# Designing a minibinder against phosphopantetheine adenylyltransferase

A phenylalanine on an accessible β-strand sits at the heart of this site on Bacteroidota phosphopantetheine adenylyltransferase, an enzyme of coenzyme A biosynthesis. All structures and binding outcomes here are computed predictions, not measurements.

Target sequence: MQRIAVFPGSFDPITKGHYDVICRAAELFDHIIVAVGVNSNKTYMFSLEQRMEWIRKTFEKRSNISVDSYEGLTVNYCKKVNARFILRGLRNPADFEFEKAVAQTNRKLMPELDTVFLLTSSGHSYISSSIVRDVIRNGGDYTLLVPDAVRI

Starting binder, 86 residues: RRLSPEELERLRRASLRRVARALDDPDLGGPIVGITALPRADDGRYRLFWVFIFRPDEDSDDEAISREFRRLERRFRRLEREFERQ

Structure prediction before any mutation:
């Protein structure tokens, strides 16, 4: 039985926070798909192609991590790729309450789908993409906040 | 108290086995299962990692889940502080 997990997000762009969580989770699963969700109602700073290329390069030395994109419900994508797990990072208890509602909804739609929350340590930052985008907009040194592959 | 490299590797393997059992057995535990894992980072270091498997059913008490999450998170943070003293 293969443990396949989906780590969904916009990754606009992928951050060092994402990198840390995904790398730690890589030992827990046979395969992790970093899945870039596409929402036509949402404005992104970077193109889908650029975001996916940054992810691909970031994990190119890890054979059990791949990148893909999808539209629509995450649970439908999980069914398509035979993933039994959704991975989500949490920073604090407030994040859990929102993520709990999402996870409960997903299980109503796909009862075999478990959500695995990955809590960042208090000594490690989970840098959000929105913070990175704000730093970029204001001309700051964003390279401190993203994996080496992420260069504008 | 410092752990030897051999002790750390034993803890890592044990933690990964506990996580694997929980992931493979959907009936294990209640709607919420928290496991402290010790994966290896890219830099070769061992860092504590909280793996929190959420599998509620239609009868799950929503507020009880929230209370249990907060209890488990506090426990993890205590363990993390102790481990980081290494």
């Amino acid at each position: 039985m293969q443990r396949i997990a989906v780590f969904p997000g916009s990754f606009d762009p992928i951050t060092k926070g994402h990198y840390d969580v995904i790398c730690r989770a890589a030992e827990l699963f046979d395969h992790i798909i970093v899945a870039v969700g596409v929402n036509s109602n949402k404005t992104y700073m970077f193109s889908l192609e650029q975001r996916m290329e940054w992810i691909r390069k970031t994990f190119e030395k890890r054979s059990n991590i791949s990148v893909d994109s999808y539209e629509g419900l995450t649970v439908n994508y999980c069914k398509k790729v035979n993933a039994r797990f959704i991975l989500r990072g949490l920073r604090n208890p407030a994040d859990f309450e929102f993520e709990k509602a999402v996870a409960q909804t997903n299980r109503k739609l796909m009862p075999e789908l478990d959500t695995v929350f990955l809590l960042t340590s208090s000594g490690h930052s989970y840098i959000s993409s929105s913070i990175v985008r704000d730093v970029i907009r204001n001309g700051g040194d964003y390279t401190l906040l993203v994996p080496d592959a992420v260069r504008i | 108290r410092r752990l030897s490299p051999e002790e750390l590797e034993r803890l890592r393997r044990a933690s990964l086995r506990r996580v694997a059992r929980a992931l493979d057995d959907p009936d294990l535990g209640g709607p919420i299962v928290g496991i402290t894992a010790l994966p290896r980072a890219d830099d070769g270091r061992y860092r504590l990692f909280w793996v929190f498997i959420f599998r509620p059913d239609e009868d799950s008490d929503d507020e009880a889940i929230s209370r249990e999450f907060r209890r488990l998170e506090r426990r993890f943070r205590r363990l993390e502080r102790e481990f980081e003293r290494q």

The binder's second strand pairs with the target's backbone at Thr115, Phe117 and Leu119. Its first helix lies against target Glu27, Leu28 and Phe29, and its second helix runs past target Lys100 and Phe96 toward Ser122. Each design makes one mutation in the running best, initially the starting binder, and is compared with it.

## The second helix and the sheet

With tyrosine in place of Arg77, in the binder's second helix, predicted binding is about the same. The arginine rests against target Leu119 and hydrogen bonds to the backbone of Thr120, whereas the tyrosine only grazes Leu119. That hydrogen bond appears dispensable, and the starting binder remains the running best.

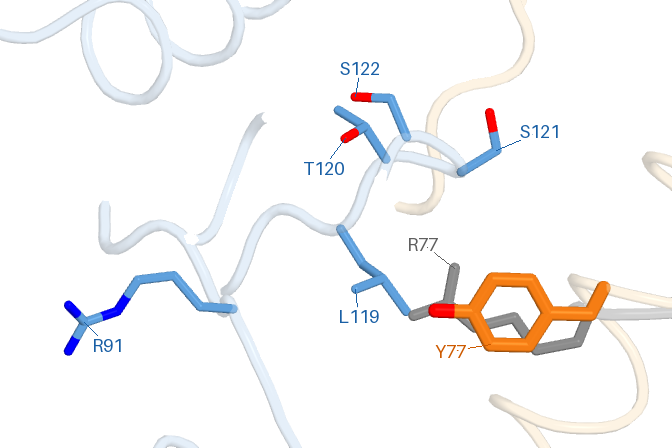
Tyrosine (orange) in place of binder Arg77 (gray), with target residues including Leu119, Thr120 and Ser122 in blue. In every panel, a dashed line is a polar contact in that particular model; some don't hold up in repeat predictions, and the text doesn't count them.

Arginine in place of Phe54, on the binder's second strand, makes predicted binding far weaker. The phenylalanine nestles among target Lys100, Ala103, Gln104 and Phe117. Arginine keeps the backbone bond to target Thr115 and still meets Phe117, but loses the helix residues, while binder Asp42 lets go of target Tyr19 and Arg62. A flexible, charged side chain is probably a poor substitute for a ring between helix and strand, so Phe54 stays.

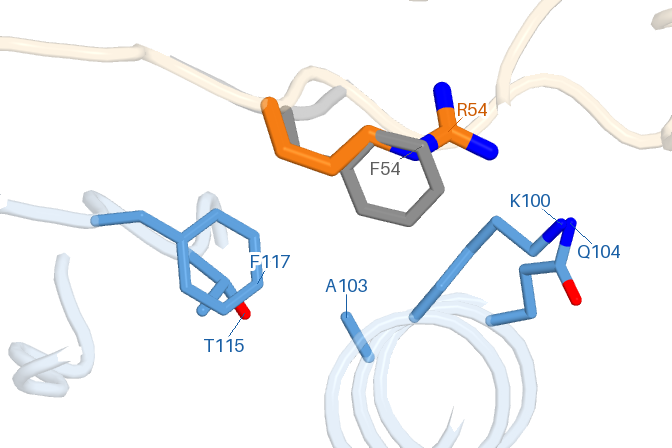
Arginine in place of binder Phe54, with target Lys100, Ala103, Gln104, Thr115 and Phe117.

Leucine in place of Ile32, on the binder's first strand, gives stronger predicted binding. Both side chains lie against target Phe96. Nearby, binder Phe52 trades target Phe96 for Leu119, binder Phe76 leaves Leu119, and binder Phe49 gains target Leu28. This reshuffling offers no clear explanation for the gain. Leu32 is carried forward.

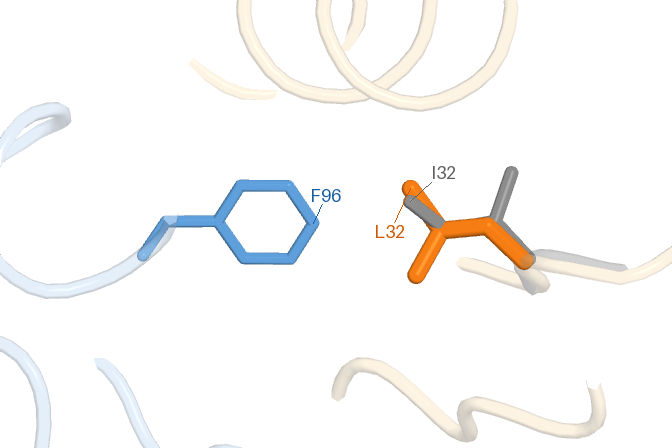
Leucine in place of binder Ile32, beside target Phe96.

With tyrosine in place of Pro39, further along the same strand, predicted binding is stronger. The proline only brushes target Arg24 and Glu27, while the tyrosine settles against Arg24. An aromatic ring is a good partner for arginine's flat, charged end, which may explain the gain despite the loss of binder Asp42's links to target Tyr19 and Arg62. Tyr39 joins the running best.

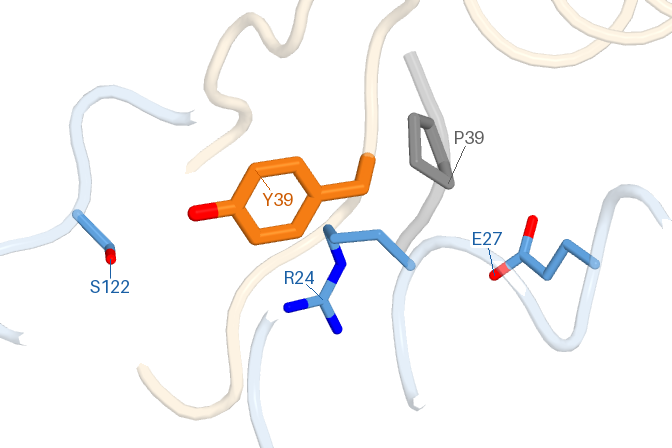
Tyrosine in place of binder Pro39, with target Arg24, Glu27 and Ser122.

Glutamine in place of Trp50, on the binder's second strand, strengthens predicted binding. Either residue pairs with the backbone of target Leu119 and rests against that leucine. The gains are elsewhere: binder Tyr39 adds a hydrogen bond to target Arg24, and binder Pro56 and Asp62 close up against target Gln104 and Lys100, respectively. Removing the bulky indole may let the binder seat better. Gln50 is kept.

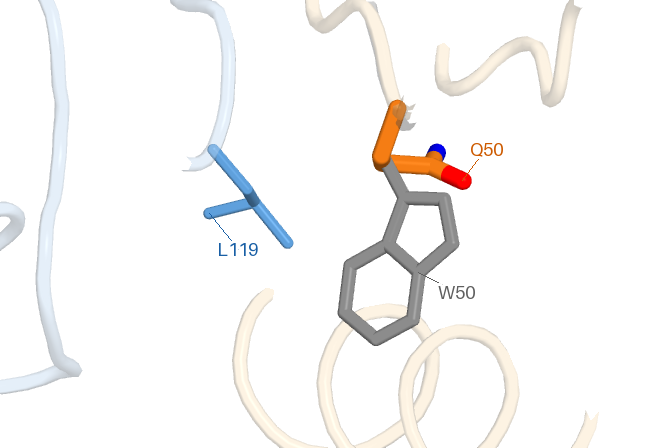
Glutamine in place of binder Trp50, next to target Leu119.

## Around target Leu119

Threonine in place of binder Arg77 leaves predicted binding essentially unchanged. In the running best, the arginine touches target Leu119 and hydrogen bonds to Ser122 and the Thr120 backbone. The much shorter threonine makes no lasting contact with the target, which again suggests that these interactions add little. Arg77 is retained.

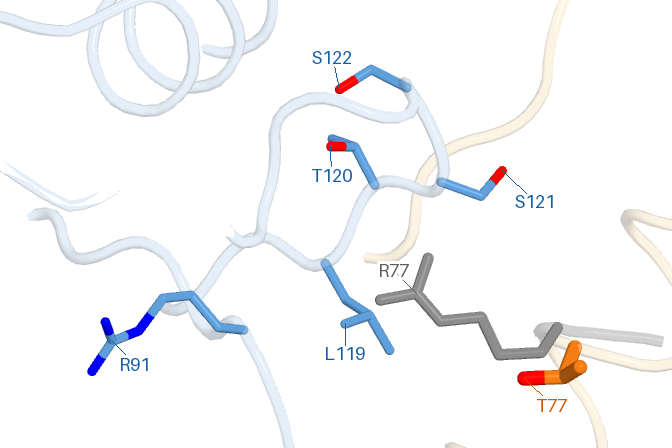
Threonine in place of binder Arg77, near target Arg91 and Leu119 through Ser122.

With leucine in place of binder Gln50, predicted binding holds level. The backbone pairing and packing with target Leu119 persist, although binder Tyr39 loses its hydrogen bond to target Arg24. Since a polar and a nonpolar residue do equally well, the earlier gain here probably owes more to removing tryptophan than to glutamine's amide or to that bond. The running best keeps Gln50.

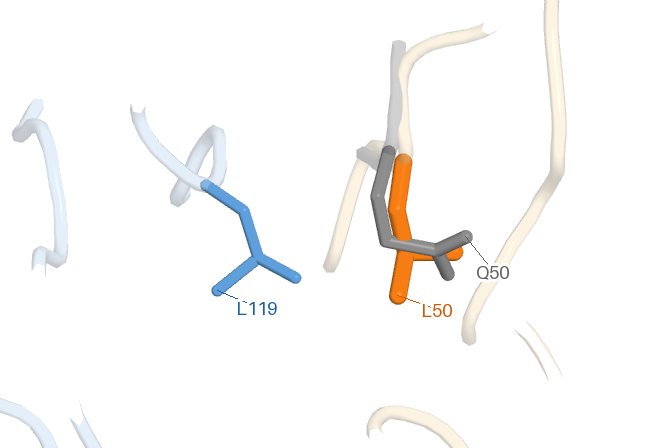
Leucine in place of binder Gln50, next to target Leu119.

## The loops, strands and first helix

Asparagine in place of Asp25, in the loop after the binder's first helix, makes no real difference to predicted binding. Neither residue holds a contact with the target, so the charge has no obvious partner to lose. The mutation is not kept.

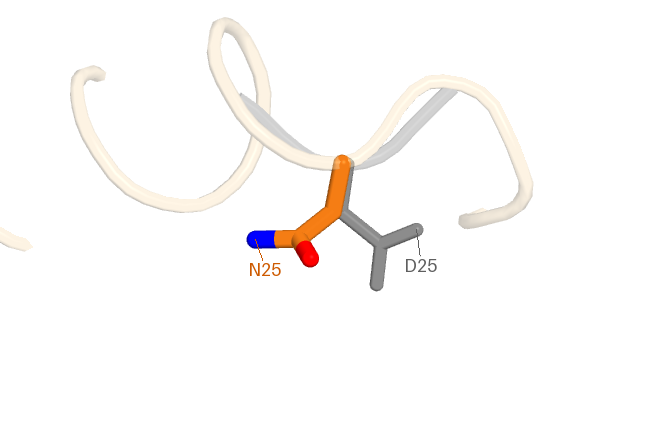
Asparagine in place of binder Asp25, with no target residue close enough to draw.

Isoleucine in place of binder Leu32 restores the starting residue, and predicted binding is about the same. Both touch target Phe96, as before. Leucine's earlier advantage does not show with Tyr39 and Gln50 present, so it may depend on the rest of the binder, though the contacts do not say why. Leu32 stays.

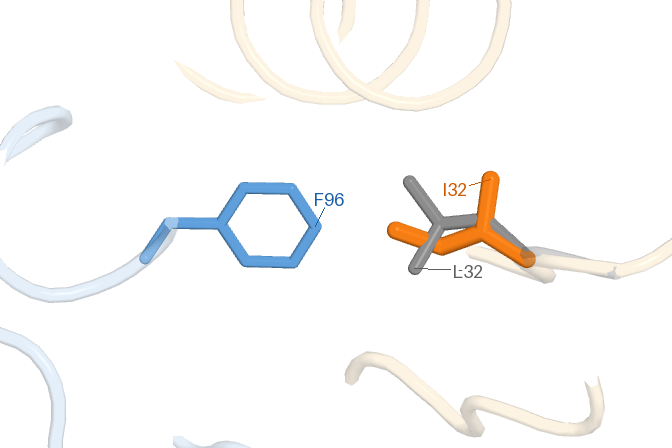
Isoleucine in place of binder Leu32, beside target Phe96.

For glutamate in place of Arg13, in the binder's first helix, predicted binding is comparable to the running best. Neither side chain engages the target steadily, which probably explains why the charge can be reversed. Binder Glu58 loses its salt bridge to target Lys108 at no apparent cost. The design is set aside.

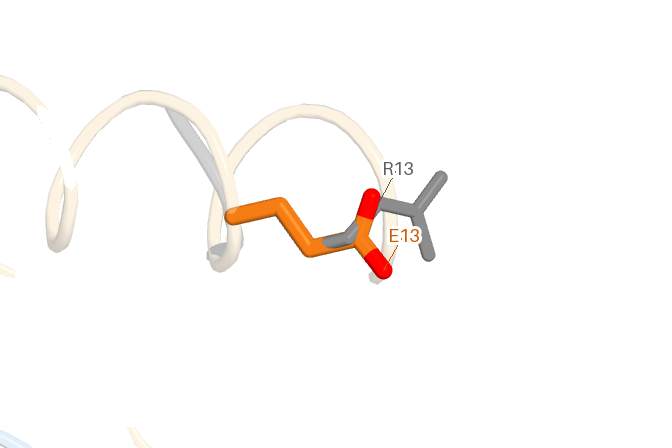
Glutamate in place of binder Arg13, with no target residue near enough to show.

With aspartate in place of binder Phe54, predicted binding is far weaker. The phenylalanine fills the space bounded by target Lys100, Ala103, Gln104 and Phe117, but the aspartate design cannot be placed reliably on the target, so its contacts are unknown. Both charges have now fared badly here, suggesting a need for nonpolar bulk that even a nearby lysine does not offset. Phe54 is retained.

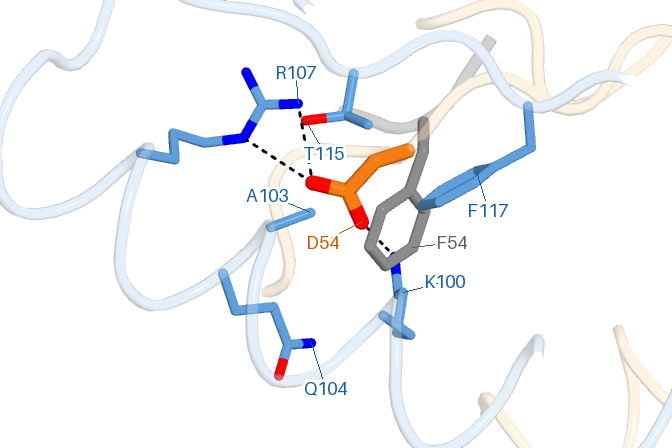
Aspartate in place of binder Phe54, with target residues including Lys100, Ala103, Gln104 and Phe117.

Tyrosine in place of Asp42, in the loop between the binder's strands, leaves predicted binding where it was. By now the aspartate only skims target Tyr19, and the larger tyrosine finds no steady partner. An extra ring seems to offer nothing without a surface to lie on, and Asp42 stays.

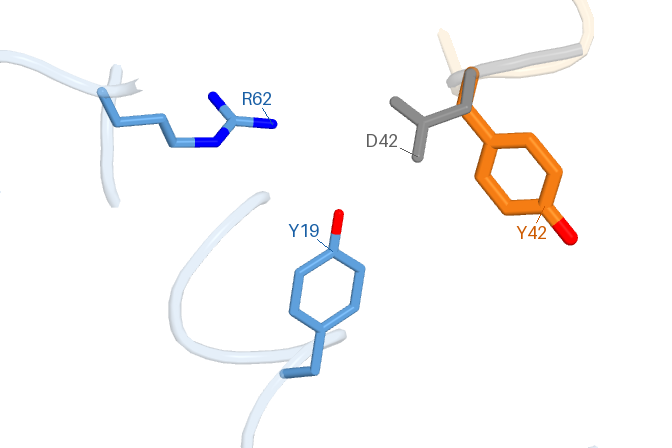
Tyrosine in place of binder Asp42, with target Tyr19 and Arg62.

Aspartate in place of Leu16, in the binder's first helix, yields similar predicted binding. The leucine leans on target Glu27, whereas aspartate makes only glancing contact with Glu27 and Leu28. Putting an acid near another acid might be expected to hurt, but this spot may be exposed enough for water to screen the charges. The running best is unchanged.

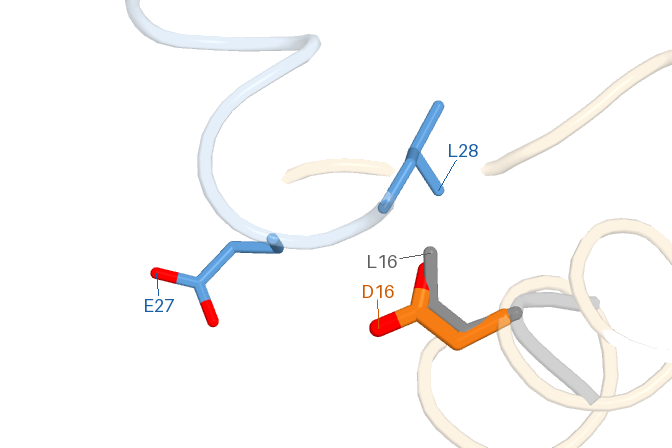
Aspartate in place of binder Leu16, near target Glu27 and Leu28.

With isoleucine in place of Leu23, later in that helix, predicted binding holds steady. Leucine contacts target Arg3, Phe29 and Phe85, and isoleucine gives up Arg3 while keeping the rings. Preserving that hydrophobic contact is plausibly enough. Leu23 remains.

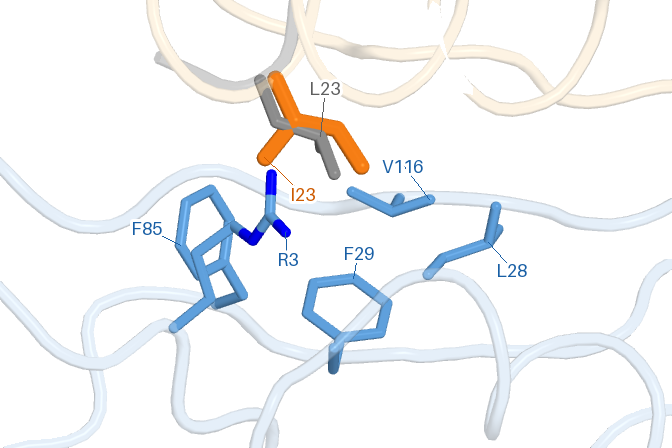
Isoleucine in place of binder Leu23, with target residues including Arg3, Phe29 and Phe85.

## The second helix and the loop before it

Arginine in place of Asp62, in the binder's second helix, has no appreciable effect on predicted binding. A salt bridge with target Lys100 gives way to neighbouring positive charges. However, the backbone hydrogen bond with Lys100 and the hydrogen bond to target Gln104 survive, and arginine adds packing against Gln104. These may compensate, or the salt bridge may be worth little. Asp62 is kept.

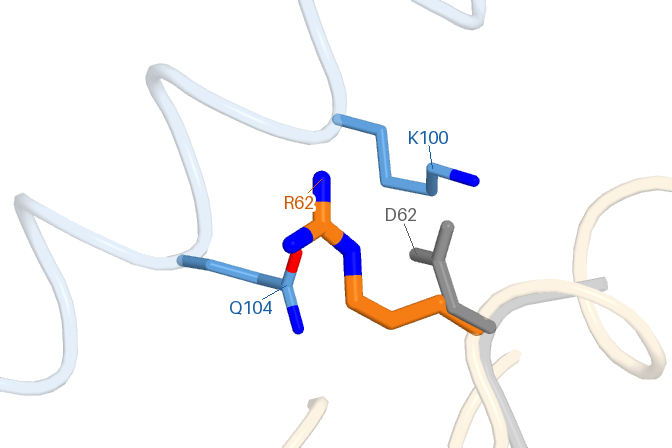
Arginine in place of binder Asp62, with target Lys100 and Gln104.

Tyrosine in place of binder Arg77, now in the current running best, again leaves predicted binding about the same. This time the ring rests against target Leu119, while arginine's hydrogen bonds to target Thr120 and Ser122 disappear. The position appears to tolerate quite different side chains, and the mutation is not adopted.

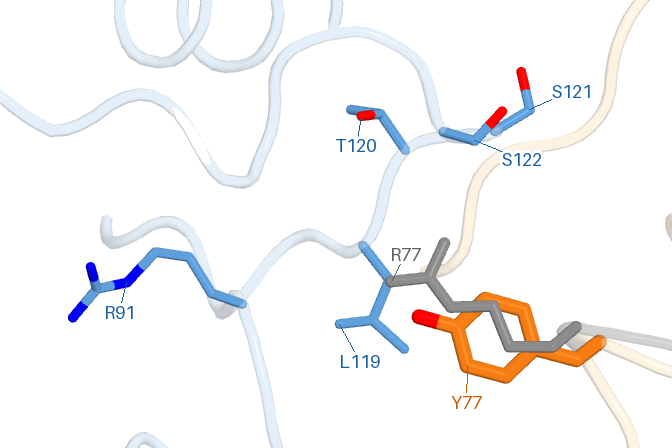
Tyrosine in place of binder Arg77, near target Arg91 and Leu119 through Ser122.

With glutamine in place of Glu58, in the loop leading into that helix, predicted binding is effectively unchanged. Glutamate forms a salt bridge with target Lys108, and its neutral counterpart keeps no stable contact. Surface ion pairs often gain little over being solvated, which may be the case here. Glu58 stays.

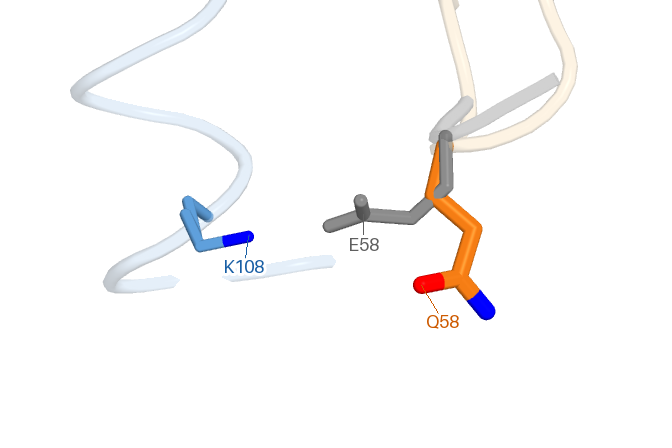
Glutamine in place of binder Glu58, near target Lys108.

Aspartate in place of Glu80, toward the end of the binder's second helix, makes predicted binding neither stronger nor weaker. Glutamate hydrogen bonds to target Ser122, while the shorter aspartate just reaches Ser121. As with binder Arg77, polar contacts to this target loop seem optional. The mutation is not carried forward.

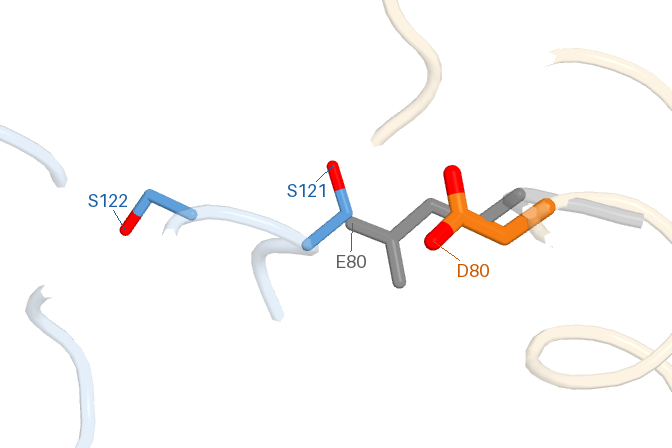
Aspartate in place of binder Glu80, with target Ser121 and Ser122.

## The interface as a whole

The best design overall has leucine in place of Ile32, tyrosine in place of Pro39 and glutamine in place of Trp50. Its predicted binding is far stronger than the starting binder's, and its interface is modelled with confidence.

Final sequence: RRLSPEELERLRRASLRRVARALDDPDLGGPLVGITALYRADDGRYRLFQVFIFRPDEDSDDEAISREFRRLERRFRRLEREFERQ

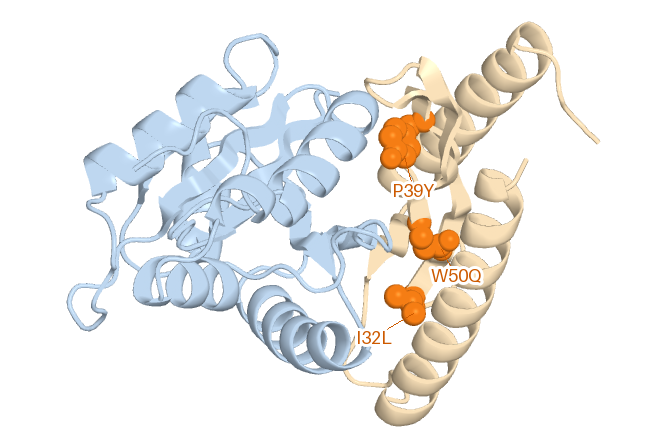
The whole final complex, with the target pale blue, the binder pale orange and the mutated side chains Leu32, Tyr39 and Gln50 as orange spheres.

The predictions favor a binder whose strand residues 50, 52 and 54 pair with target Leu119, Phe117 and Thr115. The clearest side-chain preference is phenylalanine at binder position 54, between target Phe117 and the neighbouring helix. They also favor tyrosine over proline at binder position 39, against target Arg24, and a medium-sized residue such as glutamine or leucine at position 50. At binder position 32, leucine suits target Phe96, though isoleucine does as well in the final setting.

Around this core, binder Leu23 covers target Phe29 and Phe85, and isoleucine can stand in for it. Binder Phe49, Ile65 and Phe69 add hydrophobic contacts whose importance is untested. Individual side-chain contacts from binder positions 16, 58, 62, 77 and 80 can be lost with little predicted effect. What the predictions argue against is proline at 39, tryptophan at 50 and, above all, a charged residue at 54.